Student: What surface does this minibinder cover on its target, a lipid/polyisoprenoid-binding YceI-like domain-containing protein from Chitinophagaceae?

Target: MKTSRTTLFLLTLFFAFTSSIAHAQTKYQSIGGVKLVIEGTSNVHDWDMKSDKGYCSSLFDITNTGTLNGVSYINFMVPAESLKSEHSGMDKNTYKALNTGKYTNISFTAAAVTVKPTGAAGYVLTAKGKLTISGVTRDVVLTANGTMNADKSISYNGSYKLKMTDYNVEPPSIMLGAIKTGEFVTVKFDLLLRSI

Starting binder: MEEFAEFVKKMKKKIKKGELSPEERAEILFDMQEYLELPGNPKNAEVYELIAELLDVMIEYSSKEFKNAAKAVKKVIKKLIEEAKKQ

A model of the two together, with the target as the first chain:
Amino acid sequence: MKTSRTTLFLLTLFFAFTSSIAHAQTKYQSIGGVKLVIEGTSNVHDWDMKSDKGYCSSLFDITNTGTLNGVSYINFMVPAESLKSEHSGMDKNTYKALNTGKYTNISFTAAAVTVKPTGAAGYVLTAKGKLTISGVTRDVVLTANGTMNADKSISYNGSYKLKMTDYNVEPPSIMLGAIKTGEFVTVKFDLLLRSI
Amino acid sequence: MEEFAEFVKKMKKKIKKGELSPEERAEILFDMQEYLELPGNPKNAEVYELIAELLDVMIEYSSKEFKNAAKAVKKVIKKLIEEAKKQ
């Protein structure tokens, strides 16, 4: 076989170059429900509400070495009536304030996501997206701490502070206005995503 | 109205006997709110005075944290009693 050393060199160089830049886009979705904790204040005491019924899907750009290189989109939703406190009366007040009979879901969508490595299998995601609550959509920036797990699943957690009146949600007033909730809430999220 | 008066009487008795958990006591506040929000229920001095009676028992027999909530509600109820009596 008469293969010139120039021809073999070019084939070797081409193979090494192509193997170092291979990427794959893979769909991921949440497993076991997205865990949310909504924390707020009042003139009397702090309160929280929880859900484990959120759903999230994303399209990840993963290198052939298993490195998360990019995120093309994030789609998140949660049924608003999946938010529960320790008190059914508080739940009813919240559902009234959110107008859940008309707006059944809270959602976040992003198509501008940056990924920054933070060390061994760790990442920070910065998602510029749209948060919709009670029919009102706002541009927001969410930050999440991510981990690529050994089983190829991806764990994310983070928090976001919002003002309810930015979404035309009046902070619930309880017992004829005697108990007034603070206008700010902190949303904490914790999710596990797996490839589909 | 008679049903609300019986509800108040029953809840006062249970609170005094220590038969309600903190969570169950907090639900009483929401139950009173729901009564006031139902369109067929009266919003008069008699109803507000029953609420004030129940709140007095809640204040006397509750932890400091819940006591503060009940006191905040009582201030509003006292104002409503005064307003209802001017009519």

Tutor: It covers a helical stretch that includes the target's S88, G89, M90, K92, N93 and K96, along with loop residues N43 to H45, E86, H87 and the largely nonpolar I174, M175, L176, A178 and I179. The binder faces them mainly with helices 2 and 4. Every structure and binding outcome here is computed, not measured.

Student: In binder helix 2, L29 grazes the target's M175, and E34 forms a salt bridge with the target's K92. Predicted verdict on L29M/E34M?

Tutor: Detrimental. The design has no reliable modelled pose. Methionine cannot supply the negative charge that pairs with K92, a plausible cost, though either replacement could be responsible.

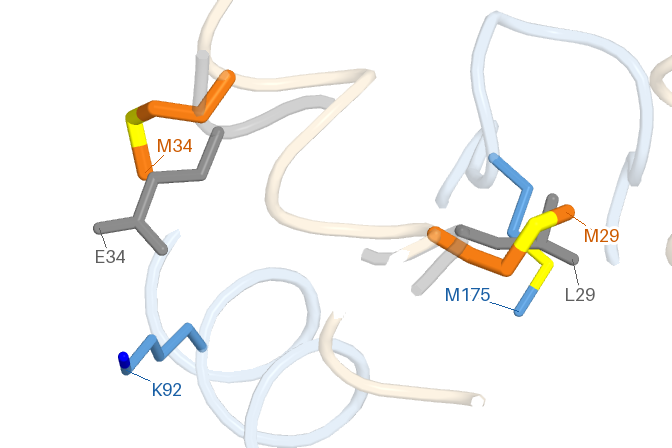
L29M/E34M near the target's K92 and M175, with old side chains gray, new ones orange and target residues blue. Each close-up shows one of several predicted models, with close polar atoms joined by dashes; the text counts only contacts that most of the models share.

Student: The binder's F30 rests against the target's H87, G89, M90 and I174, and E34 pairs with K92. What does F30Y/E34F do to predicted affinity?

Tutor: Reduces it, and the binder's placement becomes uncertain. Tyrosine adds a hydroxyl that may be awkward in that snug spot, while phenylalanine at 34 removes the charge. The effects cannot be separated.

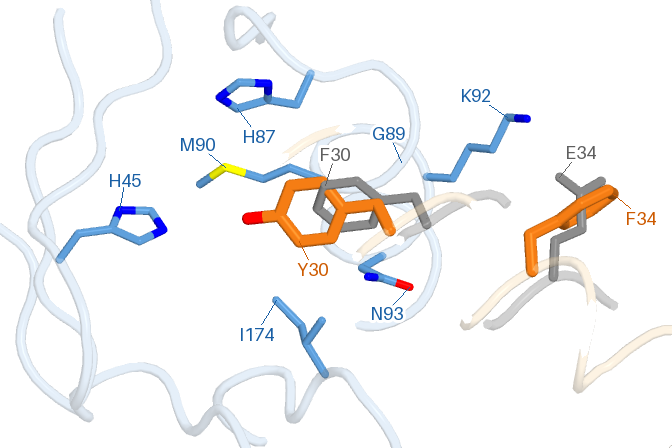
F30Y/E34F with target residues including H87, M90, K92 and I174.

Student: In helix 4, N68 just reaches the target's V44, and V76 lies against its L176 and A178. Say whether N68I/V76A hurts or helps in the prediction.

Tutor: Hurts, with no dependable docking arrangement. Alanine may be too small to cover that nonpolar loop, but N68I could also contribute.

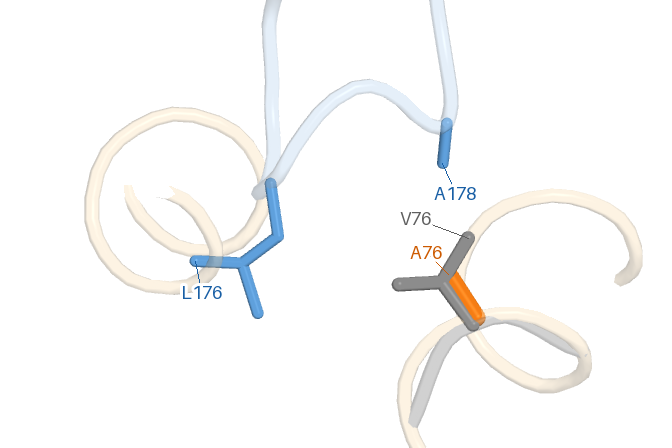
V76A laid onto the earlier design's pose, beside the target's L176 and A178.

Student: The binder's E23 touches the target's H87 and sits near its similarly charged E86, while L29 skims M175. Does E23A/L29Q make a better predicted binder?

Tutor: No, a worse one, without a trustworthy pose. Alanine should relieve the repulsion, so perhaps lost contact with H87, or a polar glutamine beside M175, outweighs that relief.

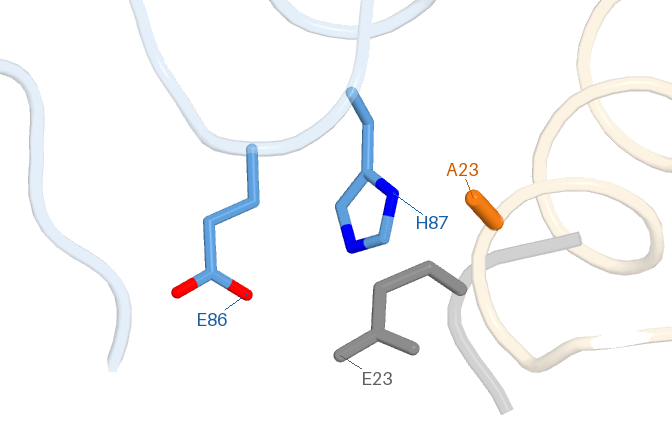
E23A laid onto the earlier design's pose, beside the target's E86 and H87.

Student: K67, in helix 4, has no consistent contact with the target. Computed verdict on K67R?

Tutor: Neutral. Arginine keeps the positive charge and finds no lasting partner either, which probably explains the similar result. The starting design remains the running best.

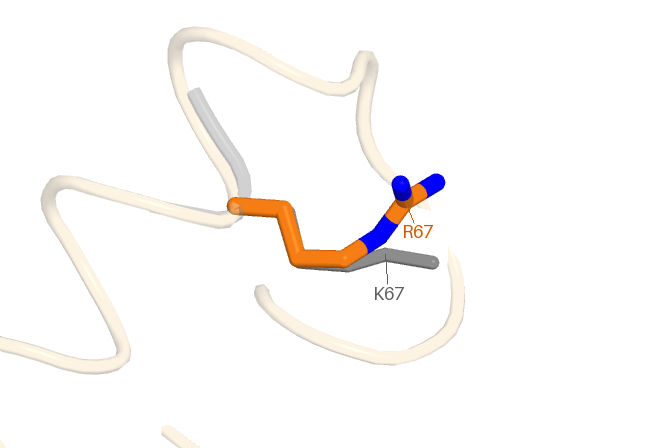
K67R, with no target residue close enough to be drawn.

Student: A26, in helix 2, brushes the target's H87, and L80, in helix 4, leans on its L176. What does A26I/L80A do to expected affinity?

Tutor: Raises it, and both replacements enter the running best. I26 now sits firmly against H87, while A80 only grazes L176. The larger nonpolar side chain at 26 may gain more than is lost at 80, though neither replacement appears alone.

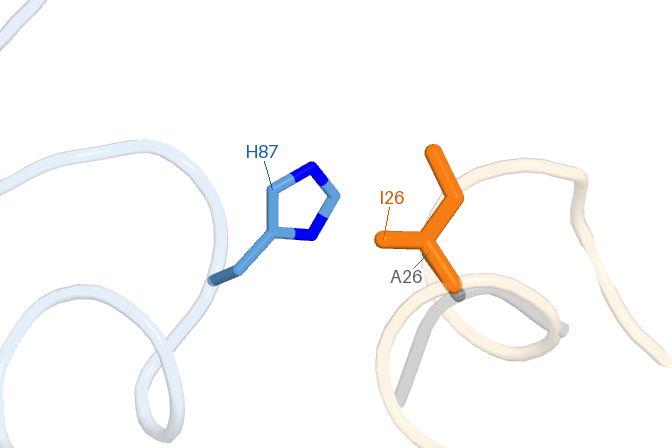
A26I beside the target's H87.

Student: E23 still lies by the target's H87 and E86, and L29 lightly contacts its I174, M175 and I179. Say whether E23D/L29D hurts or helps modelled binding.

Tutor: Hurts badly, and no convincing pose emerges. Aspartate at 23 retains the negative charge near E86. At 29 it brings a charge toward nonpolar side chains, where shedding water is likely to be costly.

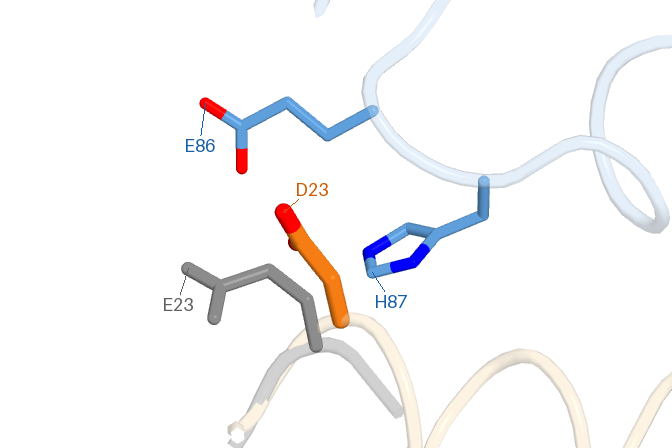
E23D laid onto the earlier design's pose, beside the target's E86 and H87.

Student: In helix 4, A72 just meets the target's A178, and V76 touches both L176 and A178. Does A72I/V76I make a better binder by prediction?

Tutor: No, a worse one, whose position on the target is unresolved. Two larger side chains a helical turn apart might crowd the loop, and their branching is not ideal for a helix.

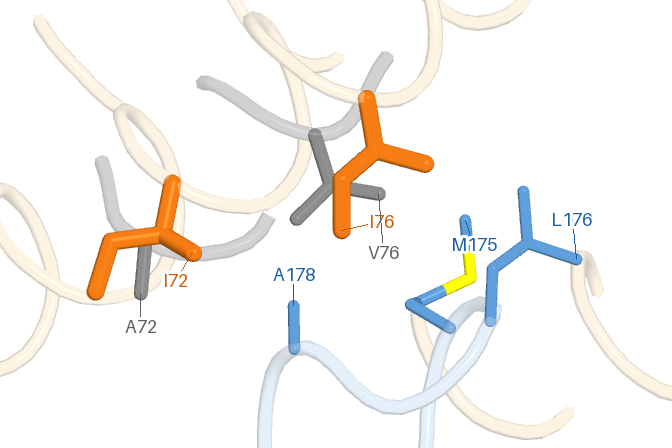
A72I/V76I near the target's M175, L176 and A178.

Student: Q33, in helix 2, hydrogen-bonds to the target's N93 and the backbone of M175, and contacts I174. Predicted verdict on Q33D?

Tutor: Beneficial, so it joins the running best. D33 gives up N93 but keeps the backbone bond and nestles against both I174 and M175. The binder's Y48 also gains contact with the target's L176. A shorter side chain that still accepts a hydrogen bond may let this loop settle closer.

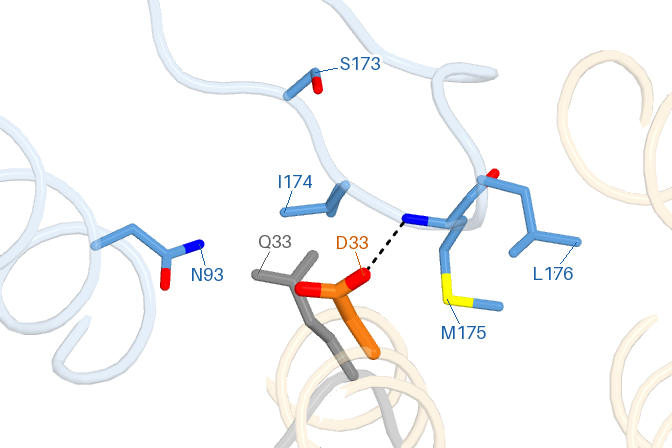
Q33D with the target's N93 and S173 through L176.

Student: Neither P22 in helix 2 nor L55 in helix 3 touches the target consistently. What does P22L/L55I do to computed affinity?

Tutor: Raises it, and both are carried forward. Neither new residue makes steady contact, so the effect looks indirect, perhaps a shift in how the helices sit. The binder's E23 gains a hydrogen bond to H87, and I26 reaches the target's V44 and H45. Meanwhile E27 loses a bond to the G89 backbone, D33 loses its side-on contact with M175, and Y48 leaves L176.

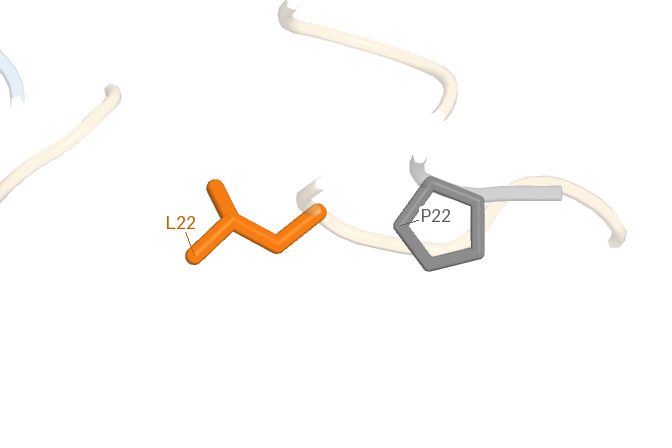
P22L, with no target residue near enough to be drawn.

Student: E27, in helix 2, hydrogen-bonds to the target's H87, and V76 rests on L176 and A178. Say whether E27R/V76L hurts or helps predicted binding.

Tutor: Hurts, by a wide margin. R27 trades the H87 bond for one to the backbone of E86, though it still lies against H87, and L76 touches the same residues as valine did. These contacts hardly explain so large a drop. Charge reversal at 27 and extra bulk at 76 are both candidates.

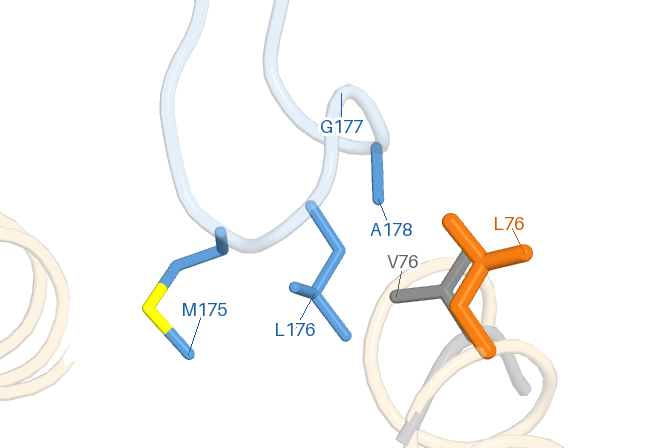
V76L beside the target's M175, L176, G177 and A178.

Student: E23 now touches and hydrogen-bonds to H87, still close to the negative E86. I77, in helix 4, skims the target's M175 and L176. Does E23S/I77V make a better modelled binder?

Tutor: Yes, it does, and it becomes the running best. S23 hydrogen-bonds to E86, while V77 has no regular target contact. Serine plausibly turns a repulsion into an attraction, which neither alanine nor aspartate would do. Still, every replacement at 23 comes paired with another, so the credit is uncertain.

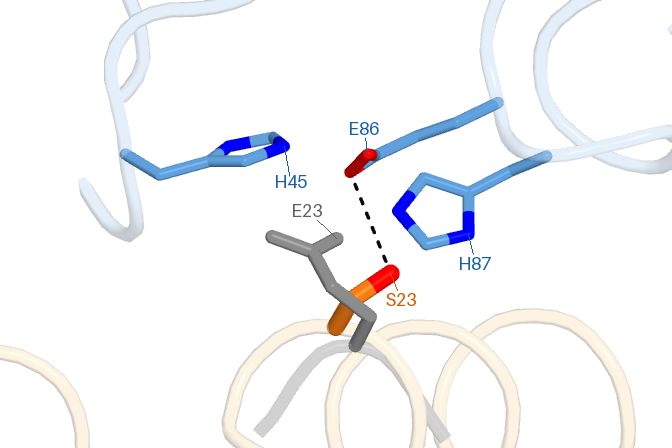
E23S near the target's H45, E86 and H87.

Student: L36, in helix 2, brushes the target's M175 and L176, and A69, in helix 4, sits against its V44. Computed verdict on L36K/A69I?

Tutor: Strongly detrimental, with no credible pose. Lysine puts a charge beside the nonpolar loop, and isoleucine may not fit where alanine already meets V44. Either could be enough.

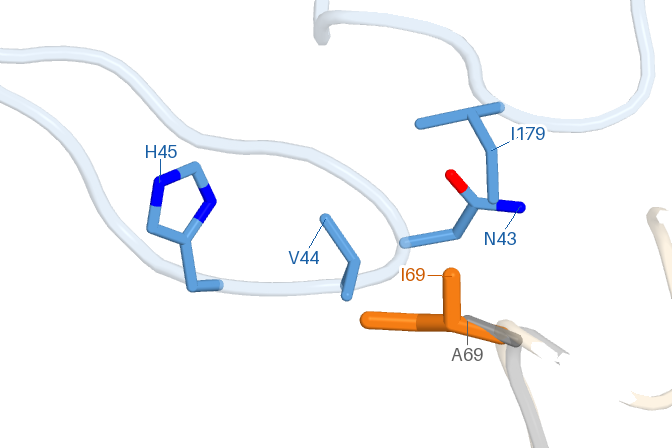
A69I laid onto the earlier design's pose, near the target's N43, V44, H45 and I179.

Student: E37, in helix 2, makes a salt bridge with the target's K96. What does E37K do to predicted affinity?

Tutor: Reduces it. K37 hydrogen-bonds to the backbone of the target's S173 instead. The binder's I26 also loses H45, and L29 loses M175 and I179. The new bond apparently cannot repay the broken charge pair and the looser fit elsewhere.

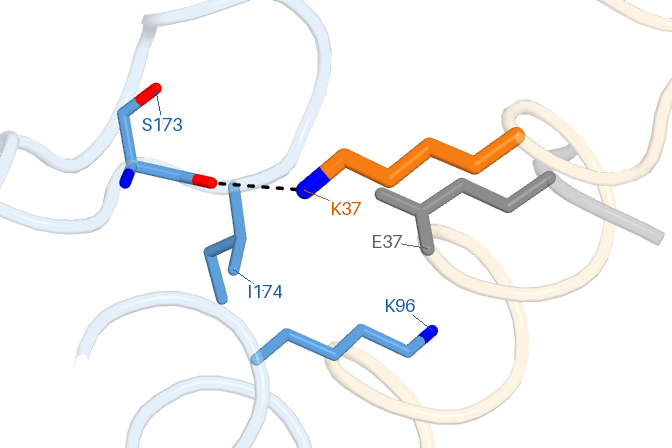
E37K with the target's K96, S173 and I174.

Student: E34 still forms its salt bridge with K92. Say whether E34K hurts or helps expected binding.

Tutor: Hurts. K34 finds no stable partner on the target. This lone replacement suggests that a negative charge opposite K92 matters, consistent with the earlier designs carrying methionine or phenylalanine here.

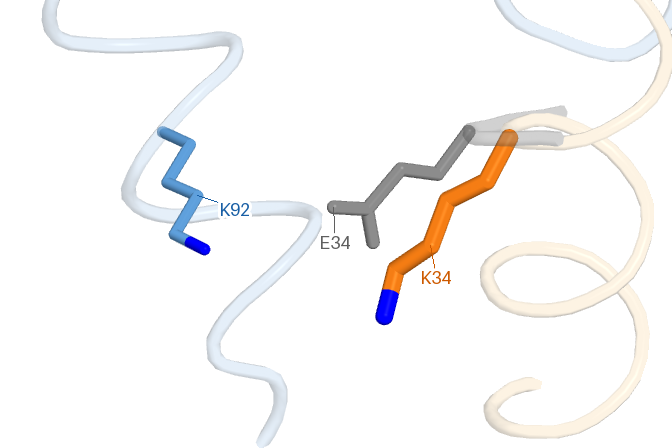
E34K beside the target's K92.

Student: D33 contacts the target's I174 and hydrogen-bonds to the M175 backbone. Does D33S make a better predicted binder?

Tutor: No, a far worse one, with no well-defined pose. Shortness alone is evidently not the advantage of aspartate. Serine may fail to reach the backbone that both glutamine and aspartate bond to.

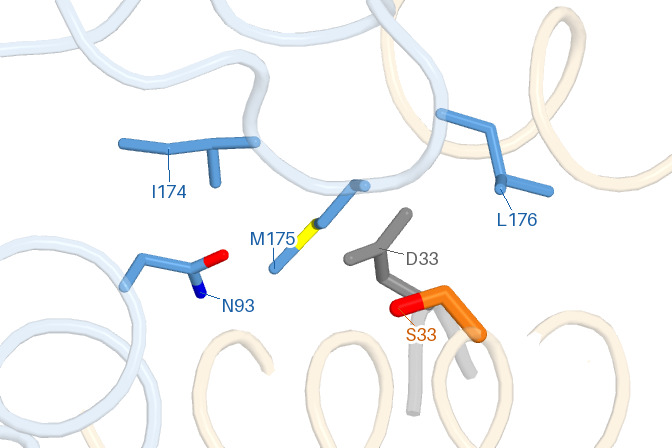
D33S near the target's N93, I174, M175 and L176.

Student: Which design is best overall, and what does this target want?

Tutor: The best carries P22L/E23S/A26I/Q33D/L55I/I77V/L80A. It is predicted to bind far better than the start, with a confidently modelled interface.

Final binder: MEEFAEFVKKMKKKIKKGELSLSERIEILFDMDEYLELPGNPKNAEVYELIAELIDVMIEYSSKEFKNAAKAVKKVVKKAIEEAKKQ

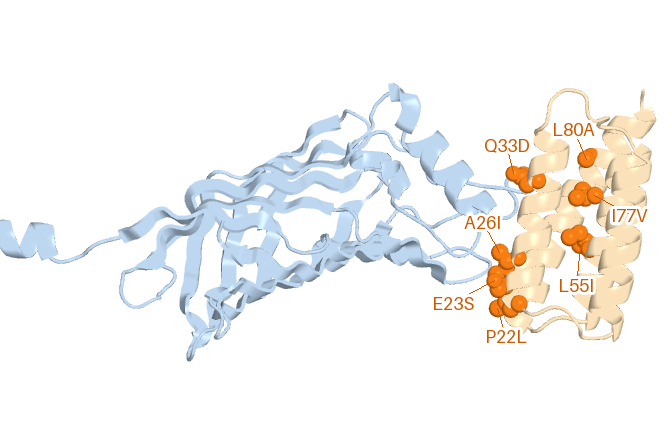
The whole final complex, with the target pale blue, the binder pale orange and side chains that differ from the start as orange spheres.

Tutor: The predictions favor a nonpolar center on binder helix 2: I26 against the target's V44, H45 and H87, F30 against H87, G89, M90 and I174, and L29 and M32 against M175. The binder's I51 and V73 also meet M175, V76 covers L176 and A178, and F66 and A69 meet V44.

Around that center, they favor well-matched polar partners: aspartate at 33 for the M175 backbone, glutamates at 34 and 37 for K92 and K96, and, less certainly, serine at 23 for E86 and glutamate at 27 for H87.

Single replacements argue against lysine at 34 or 37 and serine at 33. Paired replacements suggest, more tentatively, avoiding polar or charged side chains at 29 and 36, extra bulk at 69 and 72, and either shrinking or enlarging V76.